Side-chain changes in a minibinder against an RNA-binding S4 domain-containing protein

The target is an RNA-binding S4 domain-containing protein.

Target sequence: MPETKKIKINTEYIKLDQLLKFAGLTMTGGEAKTAVASGSVMVNGAPCLLRGKKIRAGDTVSYNGVVIEVISQ

Starting binder: GGGGSEDEEVDVILLDQFEDIGDKIVEATKAEAKKKGESAKVFLEKLEKLLNPAMEIFLKRKKSAKFRKMAEIMAKQLIDMAEDDLAESEDEG

The predicted pose of the binder on its target:
Amino acid sequence: MPETKKIKINTEYIKLDQLLKFAGLTMTGGEAKTAVASGSVMVNGAPCLLRGKKIRAGDTVSYNGVVIEVISQ
Amino acid sequence: GGGGSEDEEVDVILLDQFEDIGDKIVEATKAEAKKKGESAKVFLEKLEKLLNPAMEIFLKRKKSAKFRKMAEIMAKQLIDMAEDDLAESEDEG
């Protein structure tokens, strides 16, 4: 079963690369950029190549067997 | 493993640079559209016409079918995100 994390944001959105680092799925921004550019990151079930994609409450992001549910605070 | 990682690192570097330039094009085009009162259709058409030449610069740096496909997907996603931003006042993007 995939590992699932719920990540709370108190802003309108968080950028995808920032989310990956904030959630601990990557250690650095460079690692996050690589993950996104390789097509390894899914946003709402579709591959996303934009490291600057705005992720809002209600969005789902997955990478490396981990599913992030973004929720509002 | 060896062999493939250098090629992928170049892809990542070039796509990152294209995304940065693409973001600037989106913001500049959005600002001009707001200033001129341009419709969403006009804005998106101009955005596509500006992104294509920018993408070609990167395609000259690395000629591969894989890289071209990734750059084309990124350009489409930049346009999709810009369209979602226009709808921000009513729905989440």
């Amino acid at each position: 079963m995939p590992e699932t994390k719920k990540i709370k944001i108190n802003t309108e959105y968080i950028k995808l690369d920032q989310l990956l680092k904030f959630a601990g799925l990557t250690m650095t921004g460079g690692e996050a950029k690589t993950a996104v550019a390789s097509g390894s990151v899914m946003v709402n079930g579709a591959p996303c190549l934009l490291r600057g994609k705005k992720i809002r409450a209600g969005d789902t992001v997955s990478y490396n067997g981990v599913v992030i549910e973004v929720i509002s605070q | 493993g060896g062999g493939g990682s250098e090629d992928e690192e170049v892809d990542v570097i070039l796509l990152d640079q294209f995304e940065d330039i693409g973001d600037k094009i989106v913001e500049a085009t959005k600002a001009e559209a707001k200033k001129k009162g341009e419709s969403a259709k006009v804005f998106l058409e101009k955005l596509e016409k500006l992104l294509n030449p920018a993408m070609e610069i990167f395609l000259k740096r690395k000629k591969s079918a894989k890289f071209r496909k990734m750059a084309e997907i990124m350009a489409k996603q930049l346009i999709d995100m810009a369209e979602d931003d226009l709808a921000e006042s009513e729905d989440e993007g």

All structures and binding effects here are computed, not measured, and may be mistaken.

Candidate 1 changes glutamate 19 to aspartate and aspartate 20 to asparagine in the binder's first helix. Glu19 rests against target Leu50 and Arg51 and hydrogen-bonds to the backbone of Arg51 and Gly52, while Asp20 forms a salt bridge with that arginine. The pair is expected to weaken the complex greatly, and no reliable placement emerges. Shortening one acid and neutralizing the other may loosen the hold on this target loop.

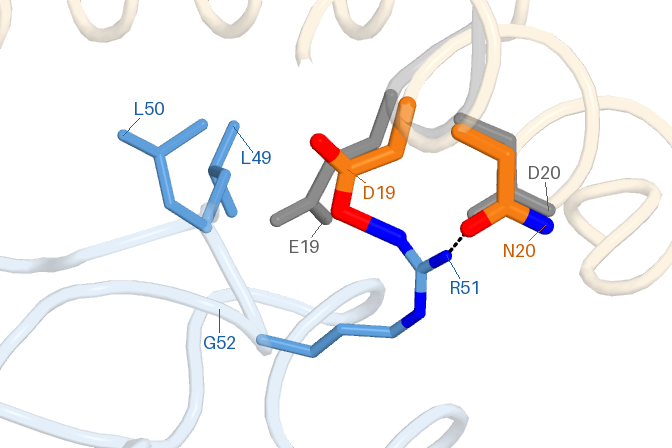
Glutamate 19 to aspartate and aspartate 20 to asparagine near target Leu50, Arg51 and Gly52, with old side chains gray, new ones orange and target residues blue. Throughout, dashed lines are the polar contacts of just the one model drawn; the description keeps to bonds found in a majority of the models.

Candidate 2 changes leucine 15 to valine and aspartate 20 to tyrosine. Leu15, also in the first helix, grazes target Ala37, and Asp20 pairs with target Arg51. This sequence is predicted to bind much more loosely. Val15 still only grazes Ala37 and Tyr20 finds no stable partner, so the missing salt bridge is a plausible cause.

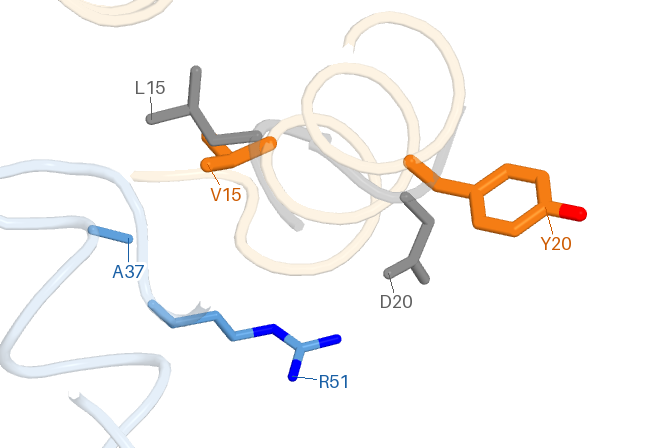
Leucine 15 to valine and aspartate 20 to tyrosine, with target Ala37 and Arg51.

Candidate 3 changes leucine 78 to isoleucine and aspartate 85 to glutamine in the third helix, where they respectively contact target Leu50 and form a salt bridge with target Lys54. Its modelled binding falls far short of the incumbent, the best design so far. Both new residues merely brush those partners, and binder Met81 loses target Lys53. Poorer hydrophobic fit and lost charge could both contribute.

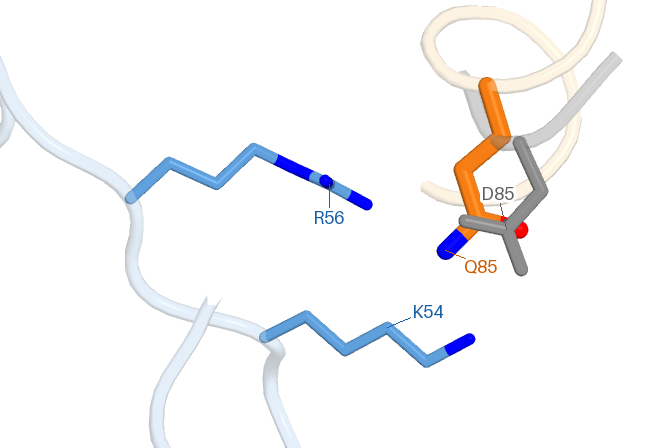
Aspartate 85 to glutamine, with target Lys54 and Arg56.

Candidate 4 changes aspartate 16 to asparagine in the first helix and aspartate 84 to histidine in the third. Asp16 forms salt bridges with target Lys33 and Arg51, and Asp84 with target Lys53. The binder is predicted to bind about as before, and the incumbent stays. His84 makes no lasting contact, but Asn16 lies against Arg51 and hydrogen-bonds to it, which may offset the lost charge pairs.

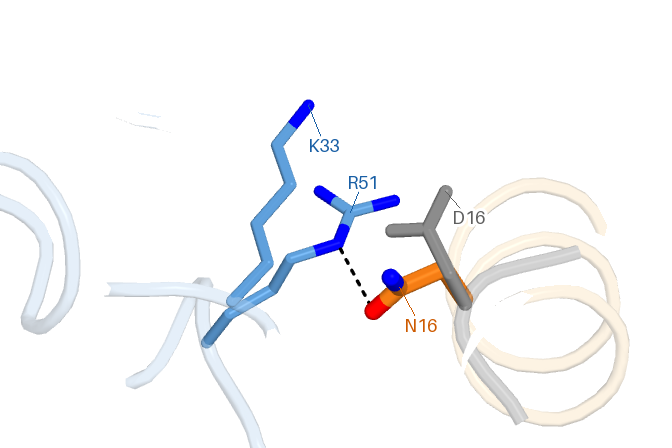
Aspartate 16 to asparagine, with target Lys33 and Arg51.

Candidate 5 changes glutamine 77 to methionine and glutamate 92 to tyrosine in the third helix. Gln77 hydrogen-bonds to the backbone of target Pro47 and Leu49 and touches Cys48 and Leu50, whereas Glu92 has no steady partner. The computed complex is much weaker. Tyr92 is also unengaged, and Met77 lies along target Cys48, Leu49 and Leu50 without the hydrogen bonds. Nonpolar contact apparently cannot replace an amide that satisfies exposed backbone.

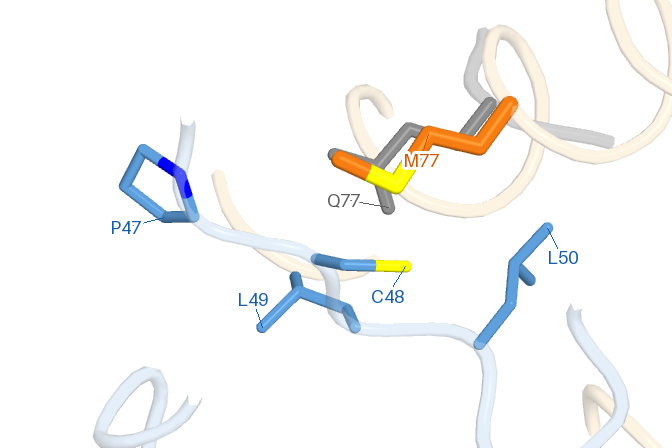
Glutamine 77 to methionine, with target Pro47 through Leu50.

Candidate 6 changes aspartate 16 to tyrosine and aspartate 85 to glutamine. The first acid pairs with target Lys33 and Arg51, the second with Lys54. These changes are expected to weaken the complex substantially. Tyr16 contacts Lys33 and Arg51 and hydrogen-bonds to the target backbone at Lys33 and Thr34, but Gln85 hardly reaches Lys54. The new contacts seem not to repay the lost salt bridges.

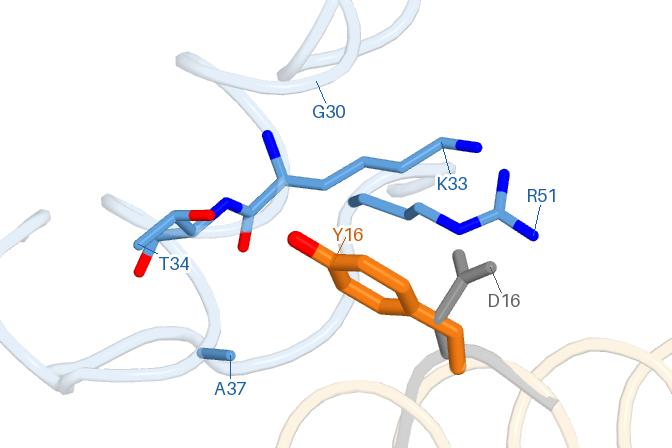
Aspartate 16 to tyrosine, with target Lys33, Thr34 and Arg51.

Candidate 7 changes aspartate 85 to threonine and glycine 93 to alanine. Asp85 pairs with target Lys54, while the terminal Gly93 has no stable contact. This sequence is predicted to bind more loosely. Neither new residue engages the target, and binder Met81 again loses target Lys53, pointing to position 85 as the likelier cause.

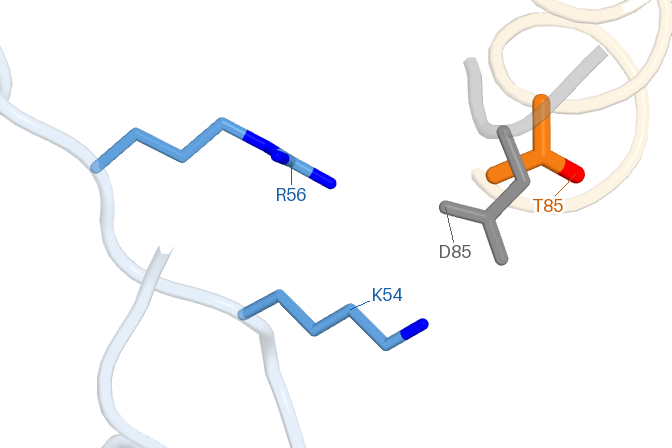
Aspartate 85 to threonine, with target Lys54 and Arg56.

Candidate 8 changes glutamate 19 to alanine and leucine 78 to proline. Both original residues touch target Leu50, and Glu19 also bonds to the target loop's backbone. Modelled binding greatly underperforms the incumbent, with no dependable binding arrangement. Alanine cannot supply those side-chain hydrogen bonds, and proline probably disrupts the third helix.

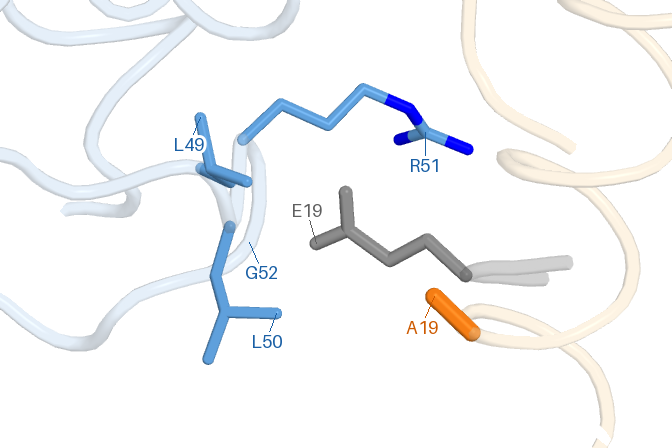
Glutamate 19 to alanine, with the variant laid onto the earlier design's pose beside target Leu49 through Gly52.

Candidate 9 changes valine 12 to isoleucine and aspartate 85 to glutamate. Val12, in the first helix, sits against target Thr34 and Ala37, and Asp85 pairs with target Lys54. The binder is predicted to bind less avidly. Ile12 keeps only Thr34, and Glu85 scarcely touches Lys54 despite retaining the charge. Side-chain length therefore seems to matter at position 85, although Ile12 may share the cost.

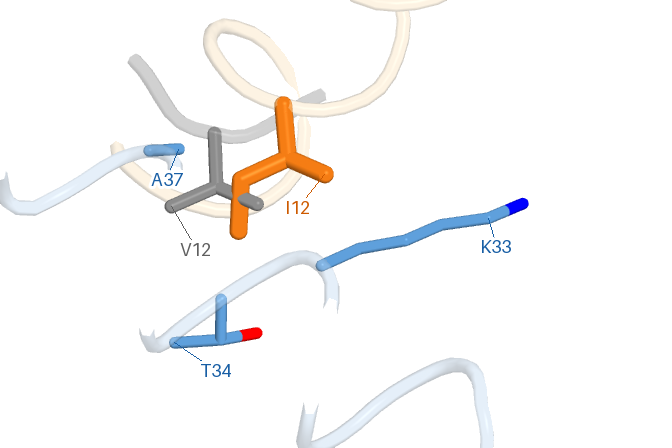
Valine 12 to isoleucine, with target Lys33, Thr34 and Ala37.

Candidate 10 changes aspartate 16 to serine and lysine 62 to histidine. Asp16 pairs with target Lys33 and Arg51, while Lys62, in a binder loop, has no regular partner. The modelled complex is weaker. His62 remains unengaged and Ser16 only skims the two basic residues, despite contacts gained elsewhere. Serine may be too short to compensate as asparagine appears to.

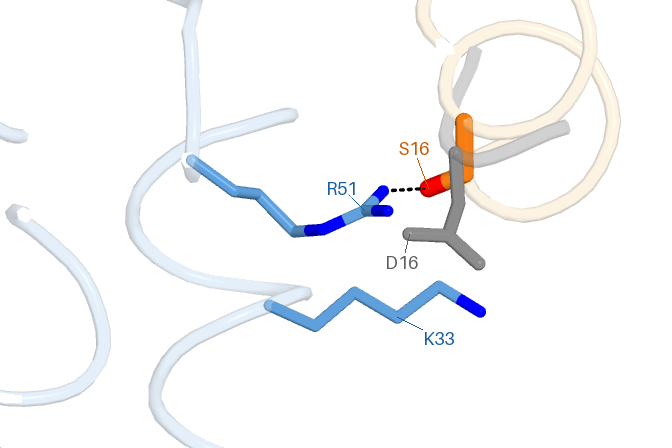
Aspartate 16 to serine, with target Lys33 and Arg51.

Candidate 11 changes leucine 15 to glutamine and glutamate 88 to arginine. Leu15 grazes target Ala37, and Glu88, in the third helix, lies near the like-charged target Glu12. The pair is expected to strengthen the complex, and this candidate becomes the incumbent. Gln15 settles against Ala37, and Arg88 lies against target Arg56 despite their shared charge. Binder Met74 gains target Leu50, while Met81 exchanges Leu50 for Lys54. Closer packing and relief of the repulsion from Glu12 may both help, but neither change is tested alone.

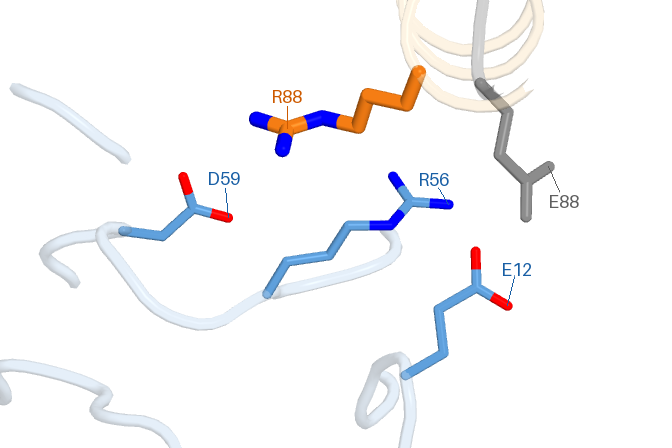
Glutamate 88 to arginine, with target Glu12, Arg56 and Asp59.

Candidate 12 changes methionine 74 to phenylalanine and aspartate 84 to glutamine in the third helix. In the new incumbent, Met74 covers target Leu49 and Leu50, and Asp84 forms a salt bridge with target Arg56. This sequence is predicted to bind far more loosely and has no trustworthy placement. A rigid ring may fit the leucines less well than flexible methionine, and glutamine lacks the acid's charge.

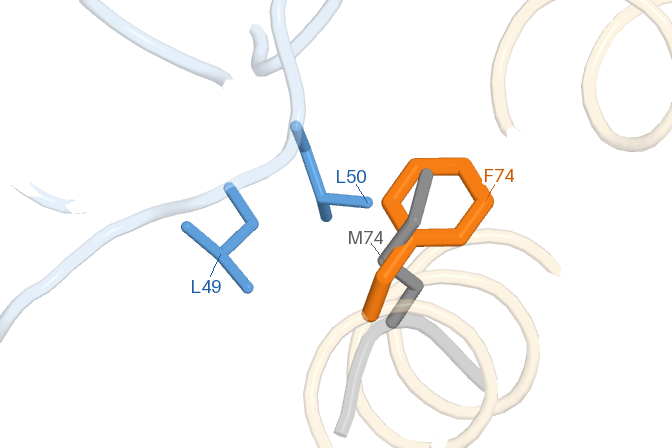
Methionine 74 to phenylalanine, with target Leu49 and Leu50.

Candidate 13 changes glutamate 19 to methionine and arginine 88 to asparagine. Glu19 bonds to the backbone of target Arg51 and Gly52, and Arg88 rests against target Arg56. Computed binding falls well below the incumbent's. Met19 still touches target Leu50 and Arg51 but loses the hydrogen bonds, Asn88 has no steady contact, and binder Met81 leaves target Lys53 and Lys54. Length without polarity seems insufficient at position 19.

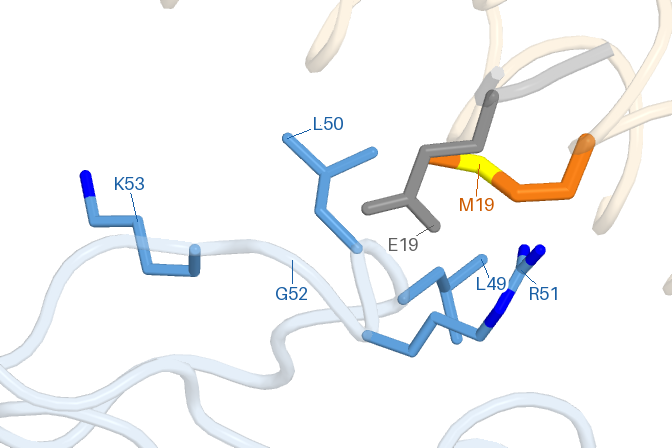
Glutamate 19 to methionine, with target Leu49 through Lys53.

Candidate 14 changes methionine 74 to serine and arginine 88 to tyrosine. Met74 contacts target Leu49 and Leu50, and Arg88 contacts Arg56. The binder is predicted to bind much less avidly, and its position on the target is uncertain. Small, polar serine would probably leave the leucines uncovered, though the tyrosine's share is unknown.

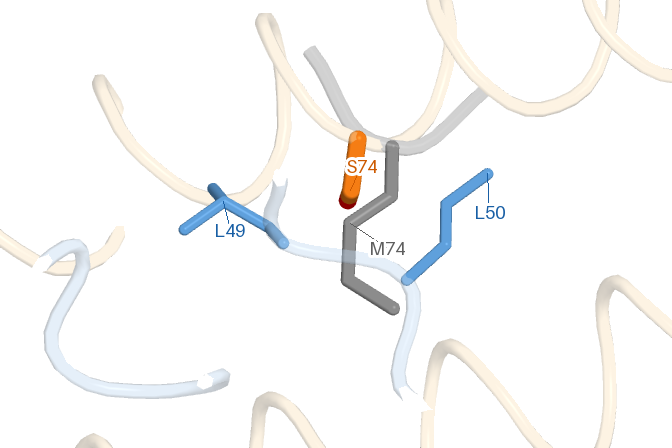
Methionine 74 to serine, with target Leu49 and Leu50.

Candidate 15 changes glutamate 19 to aspartate and leucine 78 to tyrosine. Both original residues touch target Leu50, and Glu19 bonds to the backbone of Arg51 and Gly52. The modelled complex is far weaker. Tyr78 keeps Leu50, while Asp19 retains the Arg51 bond and adds a salt bridge there but loses Leu50 and Gly52. Aspartate appears too short to span the loop, and tyrosine's bulk may also interfere.

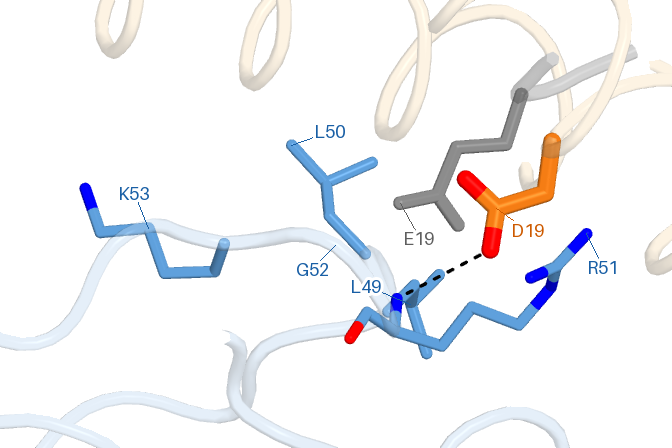
Glutamate 19 to aspartate, with target Leu49 through Lys53.

Candidate 16 changes aspartate 11 to valine in the first helix and methionine 81 to glutamine in the third. Asp11 has no stable contact, and Met81 lies against target Lys53 and Lys54. The changes are expected to strengthen the complex, and this candidate replaces the incumbent. Val11 stays unengaged, while Gln81 keeps both lysines and adds a hydrogen bond to the Lys54 backbone. Binder Gln15 also gains one to the backbone of target Ala37, although Val12 loses target Thr34. The added bonds are a plausible explanation, but an indirect effect of Val11 cannot be excluded.

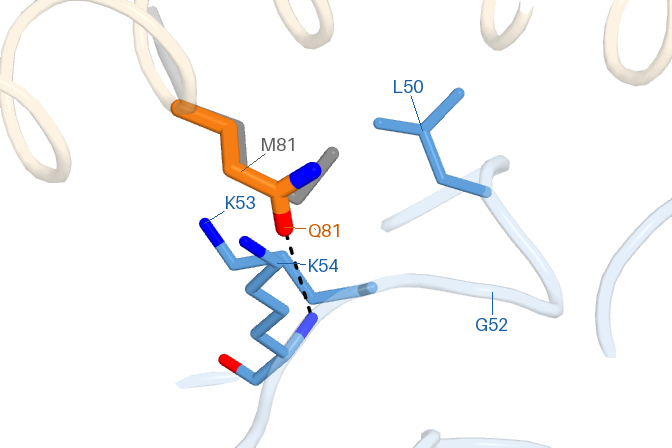
Methionine 81 to glutamine, with target Leu50, Gly52, Lys53 and Lys54.

Candidate 17 changes glutamate 19 to aspartate and glutamine 77 to tryptophan. Glu19 holds the backbone of target Arg51 and Gly52 and now also forms a salt bridge with Arg51, while Gln77 holds the backbone of target Pro47 and Leu49. This sequence is predicted to bind much more loosely, without a credible placement. A shortened acid and a bulky ring probably compromise both backbone anchors together.

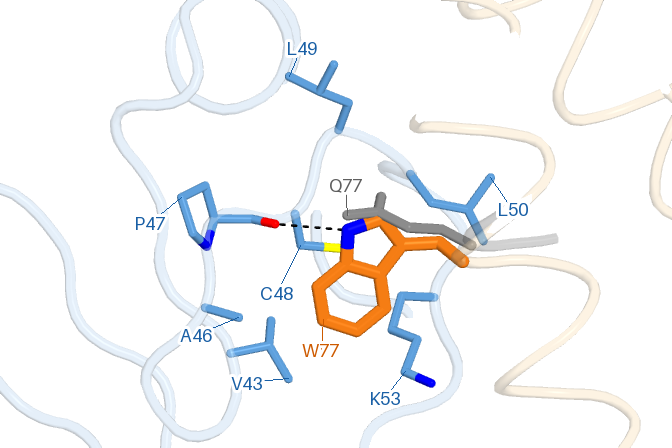
Glutamine 77 to tryptophan, with target Pro47 through Leu50 and Lys53.

Candidate 18 changes glutamate 8 to threonine in the first helix and alanine 87 to arginine in the third. Neither original residue steadily touches the target. Modelled binding parallels that of the incumbent, which is retained. The replacements also make no lasting contact, which probably explains the similarity.

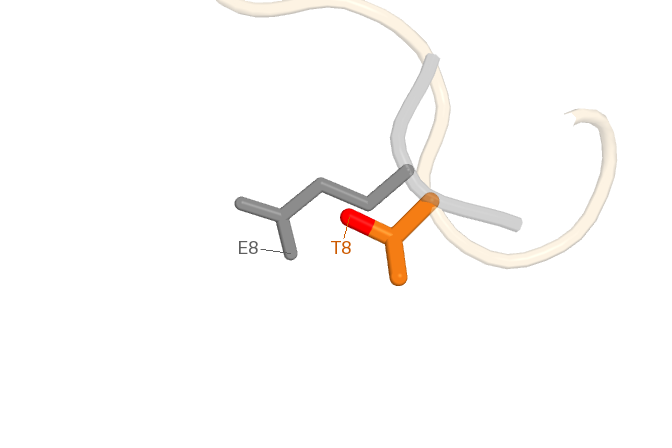
Glutamate 8 to threonine, with no target residue near enough to be drawn.

The best design overall is candidate 16, carrying aspartate 11 to valine, leucine 15 to glutamine, methionine 81 to glutamine and glutamate 88 to arginine. It is predicted to bind far better than the starting design, with a confidently modelled interface.

Final binder: GGGGSEDEEVVVILQDQFEDIGDKIVEATKAEAKKKGESAKVFLEKLEKLLNPAMEIFLKRKKSAKFRKMAEIMAKQLIDQAEDDLARSEDEG

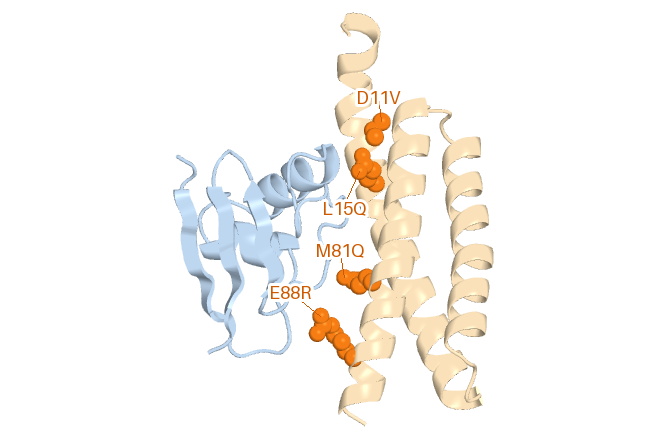
The final complex, with the target pale blue, the binder pale orange and side chains that differ from the start as orange spheres.

For this target, the predictions favor polar side chains long enough to reach its exposed backbone: binder Glu19 at target Arg51 and Gly52, Gln77 at Pro47 and Leu49, Gln81 at Lys54, and Gln15 at Ala37. Target Leu49 and Leu50 appear to want nonaromatic hydrophobic cover, supplied by binder Met70, Ile73, Met74 and Leu78. The target's basic residues favor well-placed acids, especially binder Asp85 facing Lys54 and Arg56, and Asp16 facing Lys33 and Arg51, where asparagine may also serve. Binder Asp20 seems worth keeping, and arginine appears preferable to an acid at position 88.

The predictions argue against shortening Glu19, replacing Asp85 even with glutamate, exchanging the backbone-binding groups at 19 and 77 for hydrophobic ones, and placing rings or small polar residues over the target's leucines. Because every candidate pairs two changes, these preferences for individual positions remain inferences.